User: Which surface of the FeS cluster biogenesis domain-containing protein from Ligilactobacillus agilis does this 93-residue minibinder cover?

Target: MYLTVTTEAKEKLAPFADFDLLLDYDDGVGPLSKTGSCTLDGGFRIIAVKPGTYAKDYSETLDSDLGPVRYKDYTDMFMDNNMKLQINPVNKLLKLSGNSSGELTASVAIVDATNN

Starting binder: SMEKRLKEQLKQLAKRIARKMNPVNAIRFMDLVIRVNRLVYEIRNDGATRELKRELREAYEELVRYLEEVGGDDPDVREFIRLLRELMRIVLN

Computed backbone of the complex, before any changes:
Amino acid sequence: MYLTVTTEAKEKLAPFADFDLLLDYDDGVGPLSKTGSCTLDGGFRIIAVKPGTYAKDYSETLDSDLGPVRYKDYTDMFMDNNMKLQINPVNKLLKLSGNSSGELTASVAIVDATNN
Amino acid sequence: SMEKRLKEQLKQLAKRIARKMNPVNAIRFMDLVIRVNRLVYEIRNDGATRELKRELREAYEELVRYLEEVGGDDPDVREFIRLLRELMRIVLN
């Protein structure tokens, strides 16, 4: 799998250059999940963490234009082999798309968990 | 490995099956699949405790019952159940 990241999207993530990035599908499980908010309408988030943090839960690695991005093994069922993270030019929000599925998440939250 | 290949085949079949379902059935189907996938991961990461094995058996049985109810004569559904049973044999011993 590979994640293409456009220049404008990279700029949004530049503050986290020295941190690990997680591509997180919030299925209600894991140390960063919202308690009591497990839903089937979940989407992808980008979470910044201290290097190596939560390695057990986010054990898999996705190659990207930002280097390695970690994810929960069993959430790859919601991913495509080729994905793109880009900025919606109208609302300036991140969106995630896949080459086979189309839009995966219309508004990708960036979560700063670097102090956890 | 055999297990890694089974997981990849099951993933691709699950996507194909879900695309053929109406949206309500697809949501339920994919929810049942991720529950099985999560429990397999937990067994491999935390060990195959009696409790995790019981939970995985229950999740597997619920998924198979659902597919037998809504899956019809779809060859992809039959192959999914066959491969899922093989994965359970490997994971549950």

Model: Its first two helices cover the target's short D73–M77 helix and nearby loops, including F78, M79, D27 and V29. Every structure and binding outcome here is computed, with nothing measured. Each round's substitutions are made in the binder and compared with the baseline, the best design so far.

User: Is N37D something I'd regret ordering, binding-wise?

Model: Probably; predicted binding gets worse. The binder's N37, on helix 2, only grazes target Y74 and M77, and the variant cannot be placed reliably. A negative charge may be costly beside those largely nonpolar side chains.

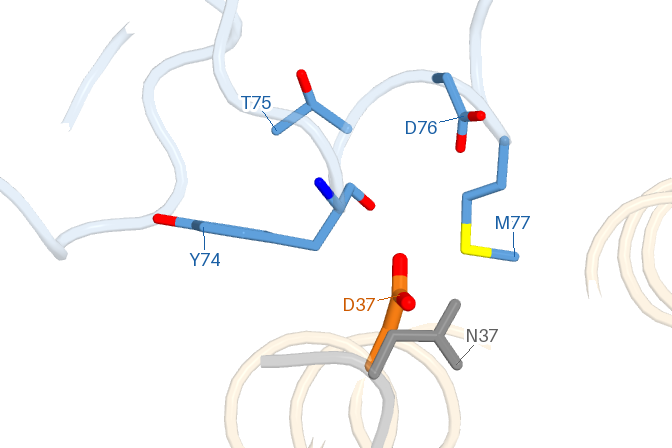
N37D beside target Y74, T75, D76 and M77, with the old side chain gray, the new one orange and target residues blue. Throughout, dashed lines are the polar contacts of just the one model drawn; the text counts only contacts that most of the models share.

User: Is K15H+D31H+V33M predicted to be the better binder?

Model: Yes, and it becomes the baseline. On helix 1, K15 lay against target M77 and hydrogen-bonded to the M79 backbone; histidine instead bonds to the M77 backbone and S101. On helix 2, H31 brushes target Y25 and T39, where aspartate had no steady contact, while M33 keeps valine's contact with M77. The gain can't be assigned to any one substitution.

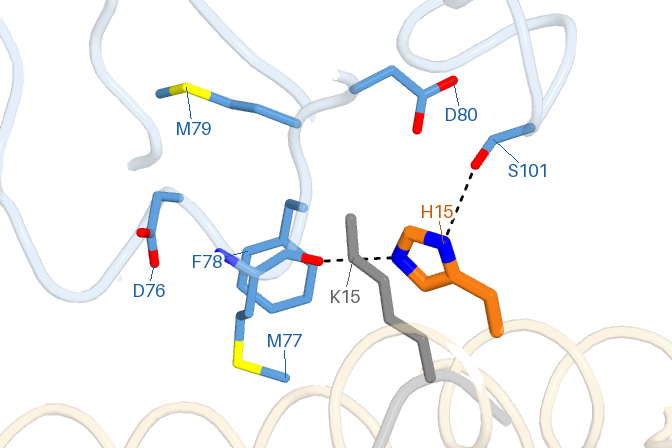
K15H with target D76 through D80 and S101.

User: Tell me whether R38Y gains or loses affinity.

Model: It is predicted to lose affinity. The binder's R38, on helix 2, forms a salt bridge with target D27 and rests against V29 and Y74. Tyrosine cannot supply that positive charge, which may be why no dependable pose emerges.

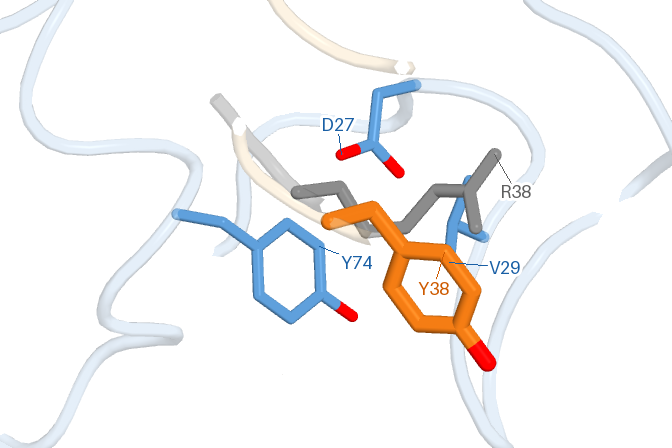
R38Y with target D27, V29 and Y74.

User: Would you expect M30Y+N37K+R38L to destabilise the complex?

Model: Yes, it is likely much less stable, and the variant's placement is uncertain. Helix 2 gives up M30, which meets target F78, N37, now hydrogen-bonded to the Y74 backbone, and R38, the partner of D27. Any of these losses could contribute.

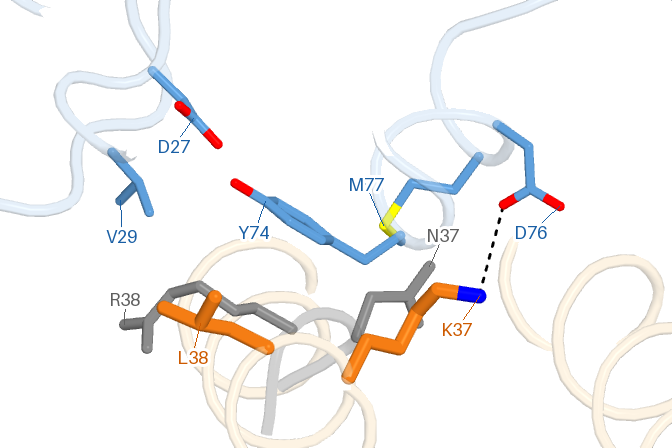
N37K and R38L with target D27, V29, Y74, D76 and M77.

User: Does I27Q reduce binding?

Model: No, it greatly increases predicted binding and becomes the baseline. This helix 2 position stays peripheral: isoleucine skims target L40 and D41, and glutamine skims D41 and G42. A polar side chain may suit that edge, but the clearer changes are on helix 1, where the binder's A14 and H15 gain contact with target F78, and H15 also meets D80.

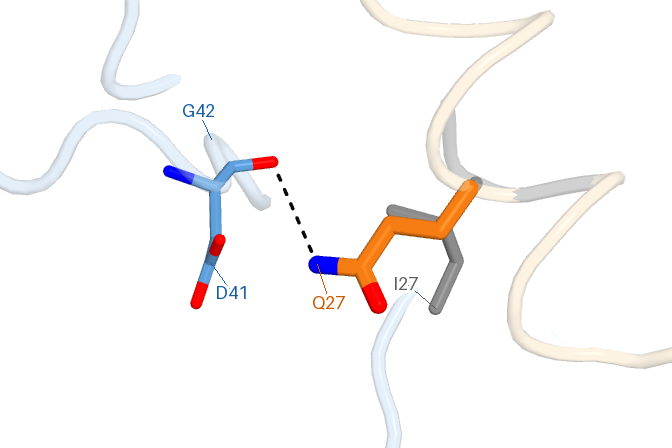
I27Q near target D41 and G42, with the old binder laid onto the new pose.

User: Would I regret ordering H15Y+M30L+I34L?

Model: Probably; predicted binding gets much worse. Y15 keeps histidine's bond to the target's M77 backbone but loses F78, D80, S100 and S101. L30 touches target M77 and F78 without methionine's reach to Y25 and L104. L34 adds D27, M77 and F78 to isoleucine's partners, so a busier position doesn't guarantee a better design.

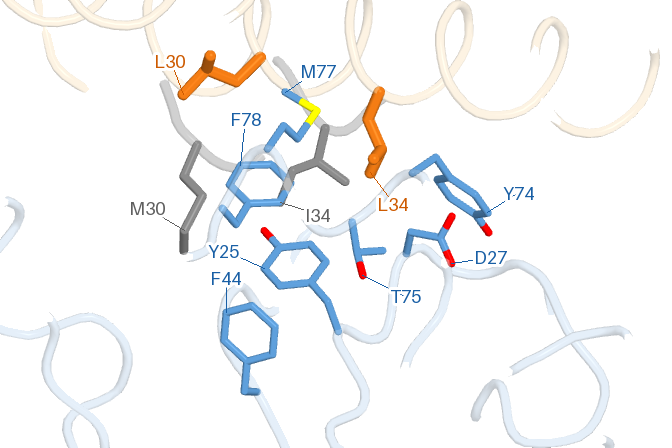
I34L and M30L with target Y25, D27, F44, Y74, T75, M77 and F78.

User: Is the N37M variant predicted to be the better binder here?

Model: No, it is predicted far worse. Methionine trades asparagine's hydrogen bond to the target's Y74 backbone for nonpolar contact with M77. Binder A14 also loses target F78, and H15 loses D80 and S100. In this setting, the cost may lie partly in how helix 1 sits.

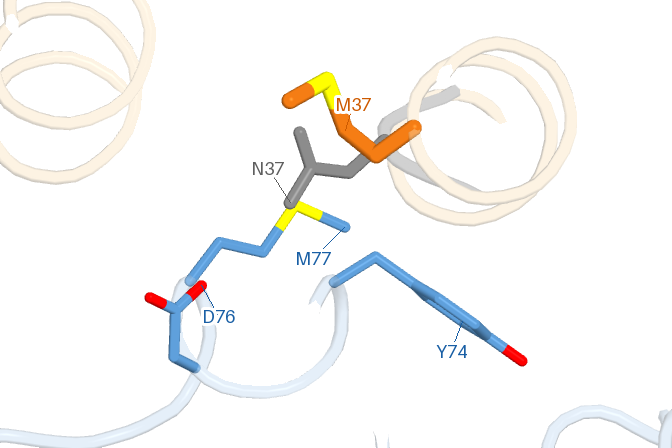
N37M with target Y74, D76 and M77.

User: Does E86Q gain or lose affinity?

Model: It loses a great deal of predicted affinity. Neither side chain at this helix 4 position touches the target steadily. The binder's H15 loses its hydrogen bond to target S100, but the contacts don't explain so large a drop.

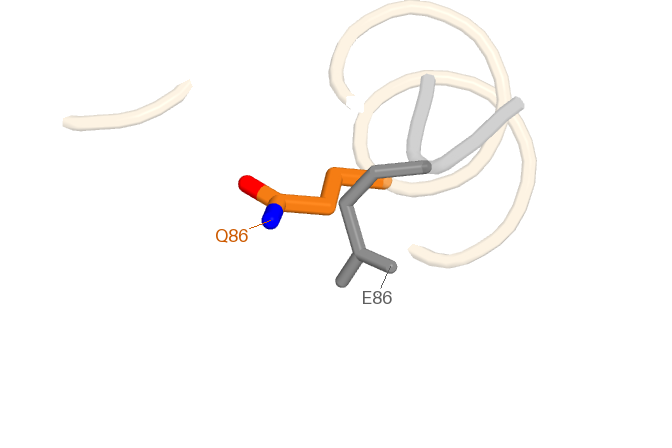
E86Q, with no target residue close enough to be drawn.

User: Would you expect H31Q to destabilise the complex?

Model: Yes, it is likely strongly destabilised. Histidine lightly touches target Y25, L40 and D41, whereas glutamine reaches only L40. Binder A14 and H15 again lose their contacts with target F78, D80 and S100. The ring may help position the binder, though its own contacts are faint.

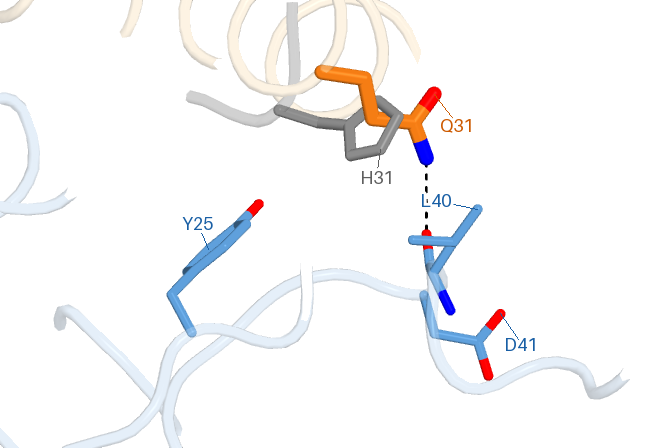
H31Q with target Y25, L40 and D41.

User: Does K11D+I34A+Y41L reduce binding?

Model: Yes, predicted binding falls sharply, leaving no trustworthy pose. On helix 1, K11 was bonding to the backbone of target D76 and M79, which aspartate is poorly suited to copy. On helix 2, I34 covered target Y25, Y74 and T75, and Y41 covered D73 and Y74. Smaller side chains probably leave gaps, but the effects can't be separated.

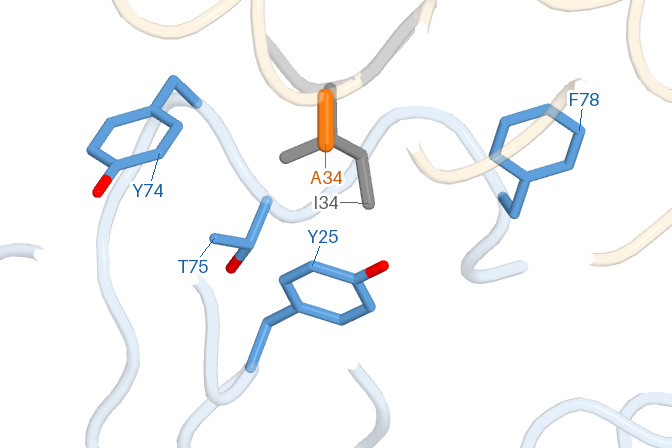
I34A with target Y25, Y74, T75 and F78, the variant laid onto the earlier design's pose.

User: Is R19K+Q27H+M33L an order I'd regret?

Model: Probably; binding is predicted to be much worse. R19, on helix 1, hydrogen-bonds to the target's S100 backbone and lies along S100 and S101, which lysine merely brushes. H27 gains a bond to the target's L40 backbone, and L33 keeps methionine's contacts with M77 and F78. Binder A14 and H15 both lose target F78, so a loosened helix 1 is a plausible cause.

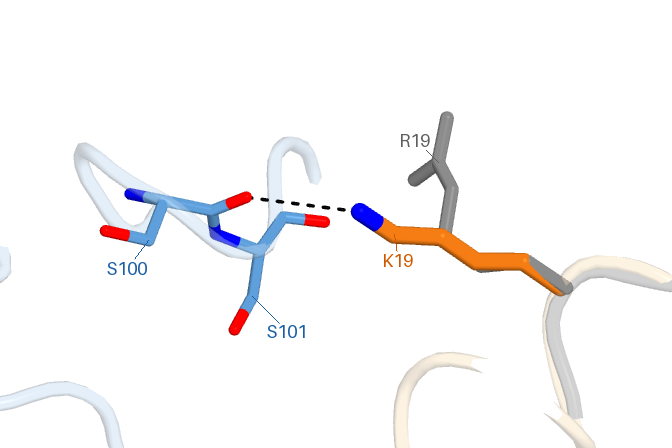
R19K with target S100 and S101, the old binder laid onto the new pose.

User: Is K11E+A14Y+Q27G predicted to bind better?

Model: No, far worse. E11 still touches target M77, but its carboxylate cannot donate lysine's hydrogen bonds to the backbone. Y14 adds target M77 to alanine's contact with F78, yet its bulk may displace neighbouring H15, which loses F78, D80 and S100. G27 has no lasting contact.

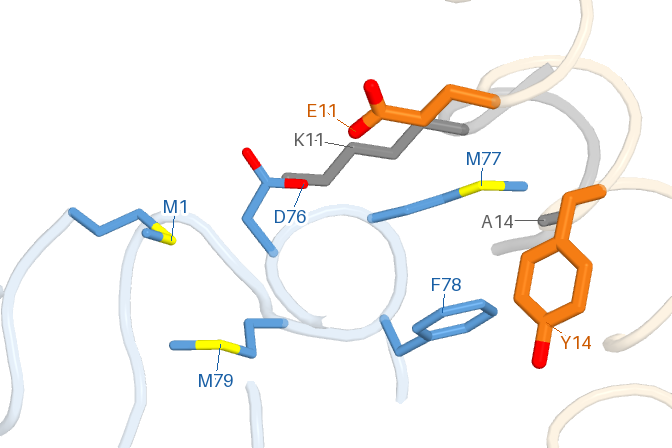
K11E and A14Y with target M1 and D76 through M79.

User: Tell me whether L10Q+R19Y+R38Y gains or loses affinity.

Model: It loses heavily in the prediction, with no reliable placement. L10, on helix 1, only grazed target M77, but R19 held the S100 loop and R38 lay against V29 and Y74. R38Y was already unfavourable alone in an earlier baseline, so it is a suspect here too.

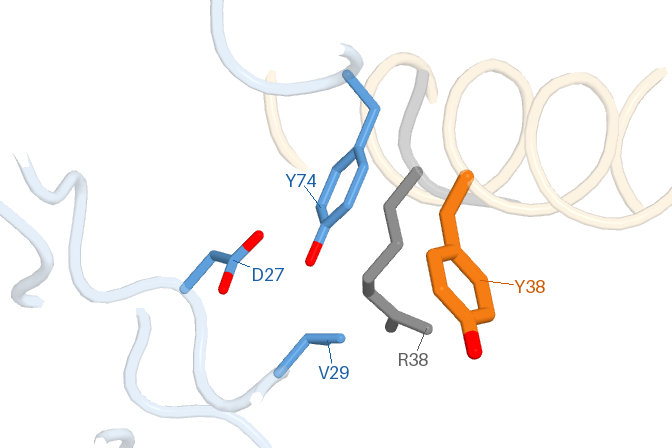
R38Y with target D27, V29 and Y74.

User: Would you expect M33F to destabilise the complex?

Model: Yes, it is likely far less stable. Methionine fits against target M77 and F78, while phenylalanine keeps only M77. The pose shifts, and binder A14 and H15 lose F78 too, suggesting that a broad, rigid ring doesn't fit here.

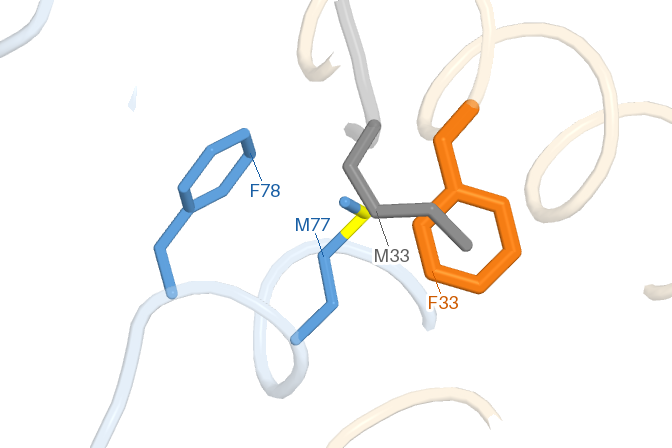
M33F with target M77 and F78.

User: Does N37M+L63A+Y66F reduce binding?

Model: No, it increases predicted binding and becomes the baseline. M37 again swaps the bond to target Y74 for contact with M77. This time binder H15 gains a bond to the target's M79 backbone, and the binder's F80, on helix 4, reaches M77. Positions 63 and 66, on helix 3, have no steady target contact before or after. Since N37M alone fared far worse, one or both of those substitutions make the difference, perhaps by adjusting how the helices fit together.

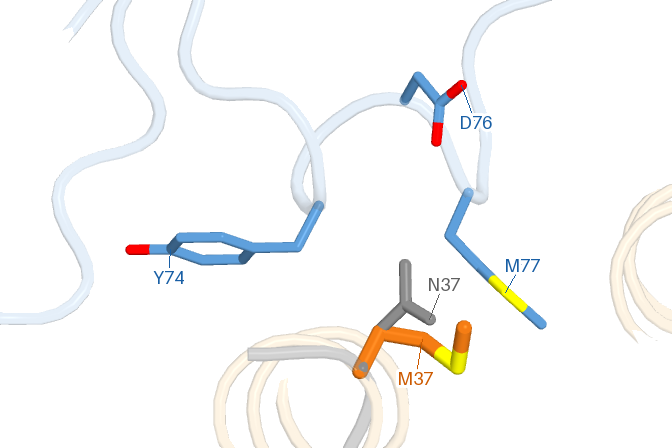
N37M with target Y74, D76 and M77.

User: Would I regret ordering A18L+M30I+E42L?

Model: Probably; predicted binding gets worse. A18, on helix 1, touches target F78, but the larger leucine meets S101 instead. I30 retains methionine's contacts with target Y25, F78 and L104, while L42, on helix 2, loses glutamate's faint touch on V29. Binder F80 also leaves target M77. Poorer enclosure of M77 and F78 may explain the decline.

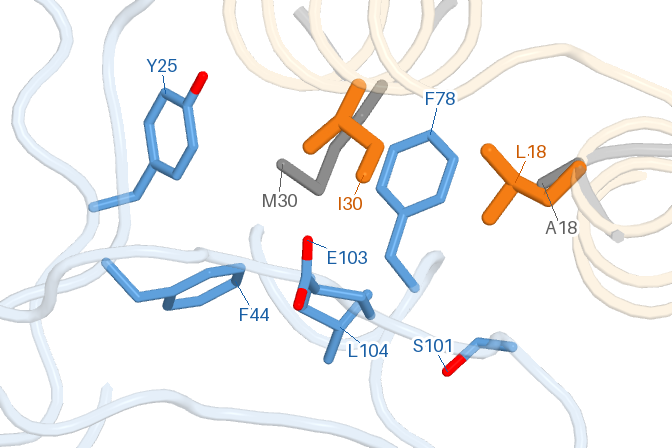
M30I and A18L with target Y25, F44, F78, S101, E103 and L104.

User: Which design comes out best, and what does this target want?

Model: The best carries K15H+I27Q+D31H+V33M+N37M+L63A+Y66F. It is predicted to bind far better than the start, with a confidently modelled interface.

Its sequence: SMEKRLKEQLKQLAHRIARKMNPVNAQRFMHLMIRVMRLVYEIRNDGATRELKRELREAYEEAVRFLEEVGGDDPDVREFIRLLRELMRIVLN

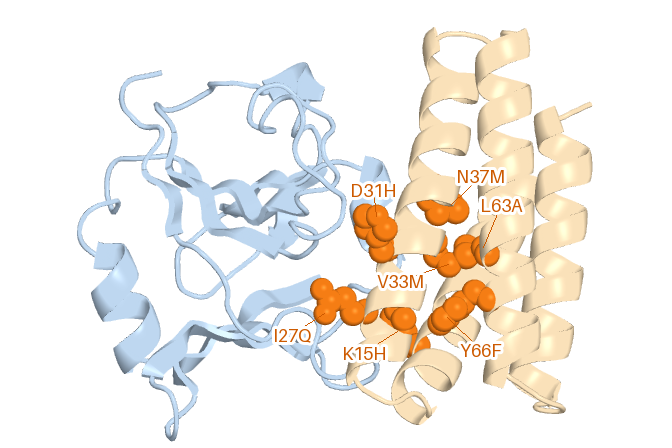
The whole final complex, with the target pale blue, the binder pale orange and side chains that differ from the start as orange spheres.

The predictions favor a nonpolar enclosure for target M77 and F78, built from the binder's small A14 and A18, flexible M30 and M33, and F29, I34 and F80. Binder M37 joins in, but is favored only alongside the helix 3 substitutions.

Around that core, they favor hydrogen-bonding side chains on helix 1: K11 for the backbone of target D76 and M79, H15 for the M77 and M79 backbone and S100, and R19 for the S100 loop. On helix 2, they favor polar Q27 at the edge, H31 bonding to target Y25, positive R38 opposite D27, and aromatic Y41 against D73 and Y74.

Single substitutions argue against aspartate at binder position 37, tyrosine at 38, phenylalanine at 33 and glutamine at 31 or 86. Combined ones suggest, less firmly, avoiding acids at 11 and bulk at 14 or 18.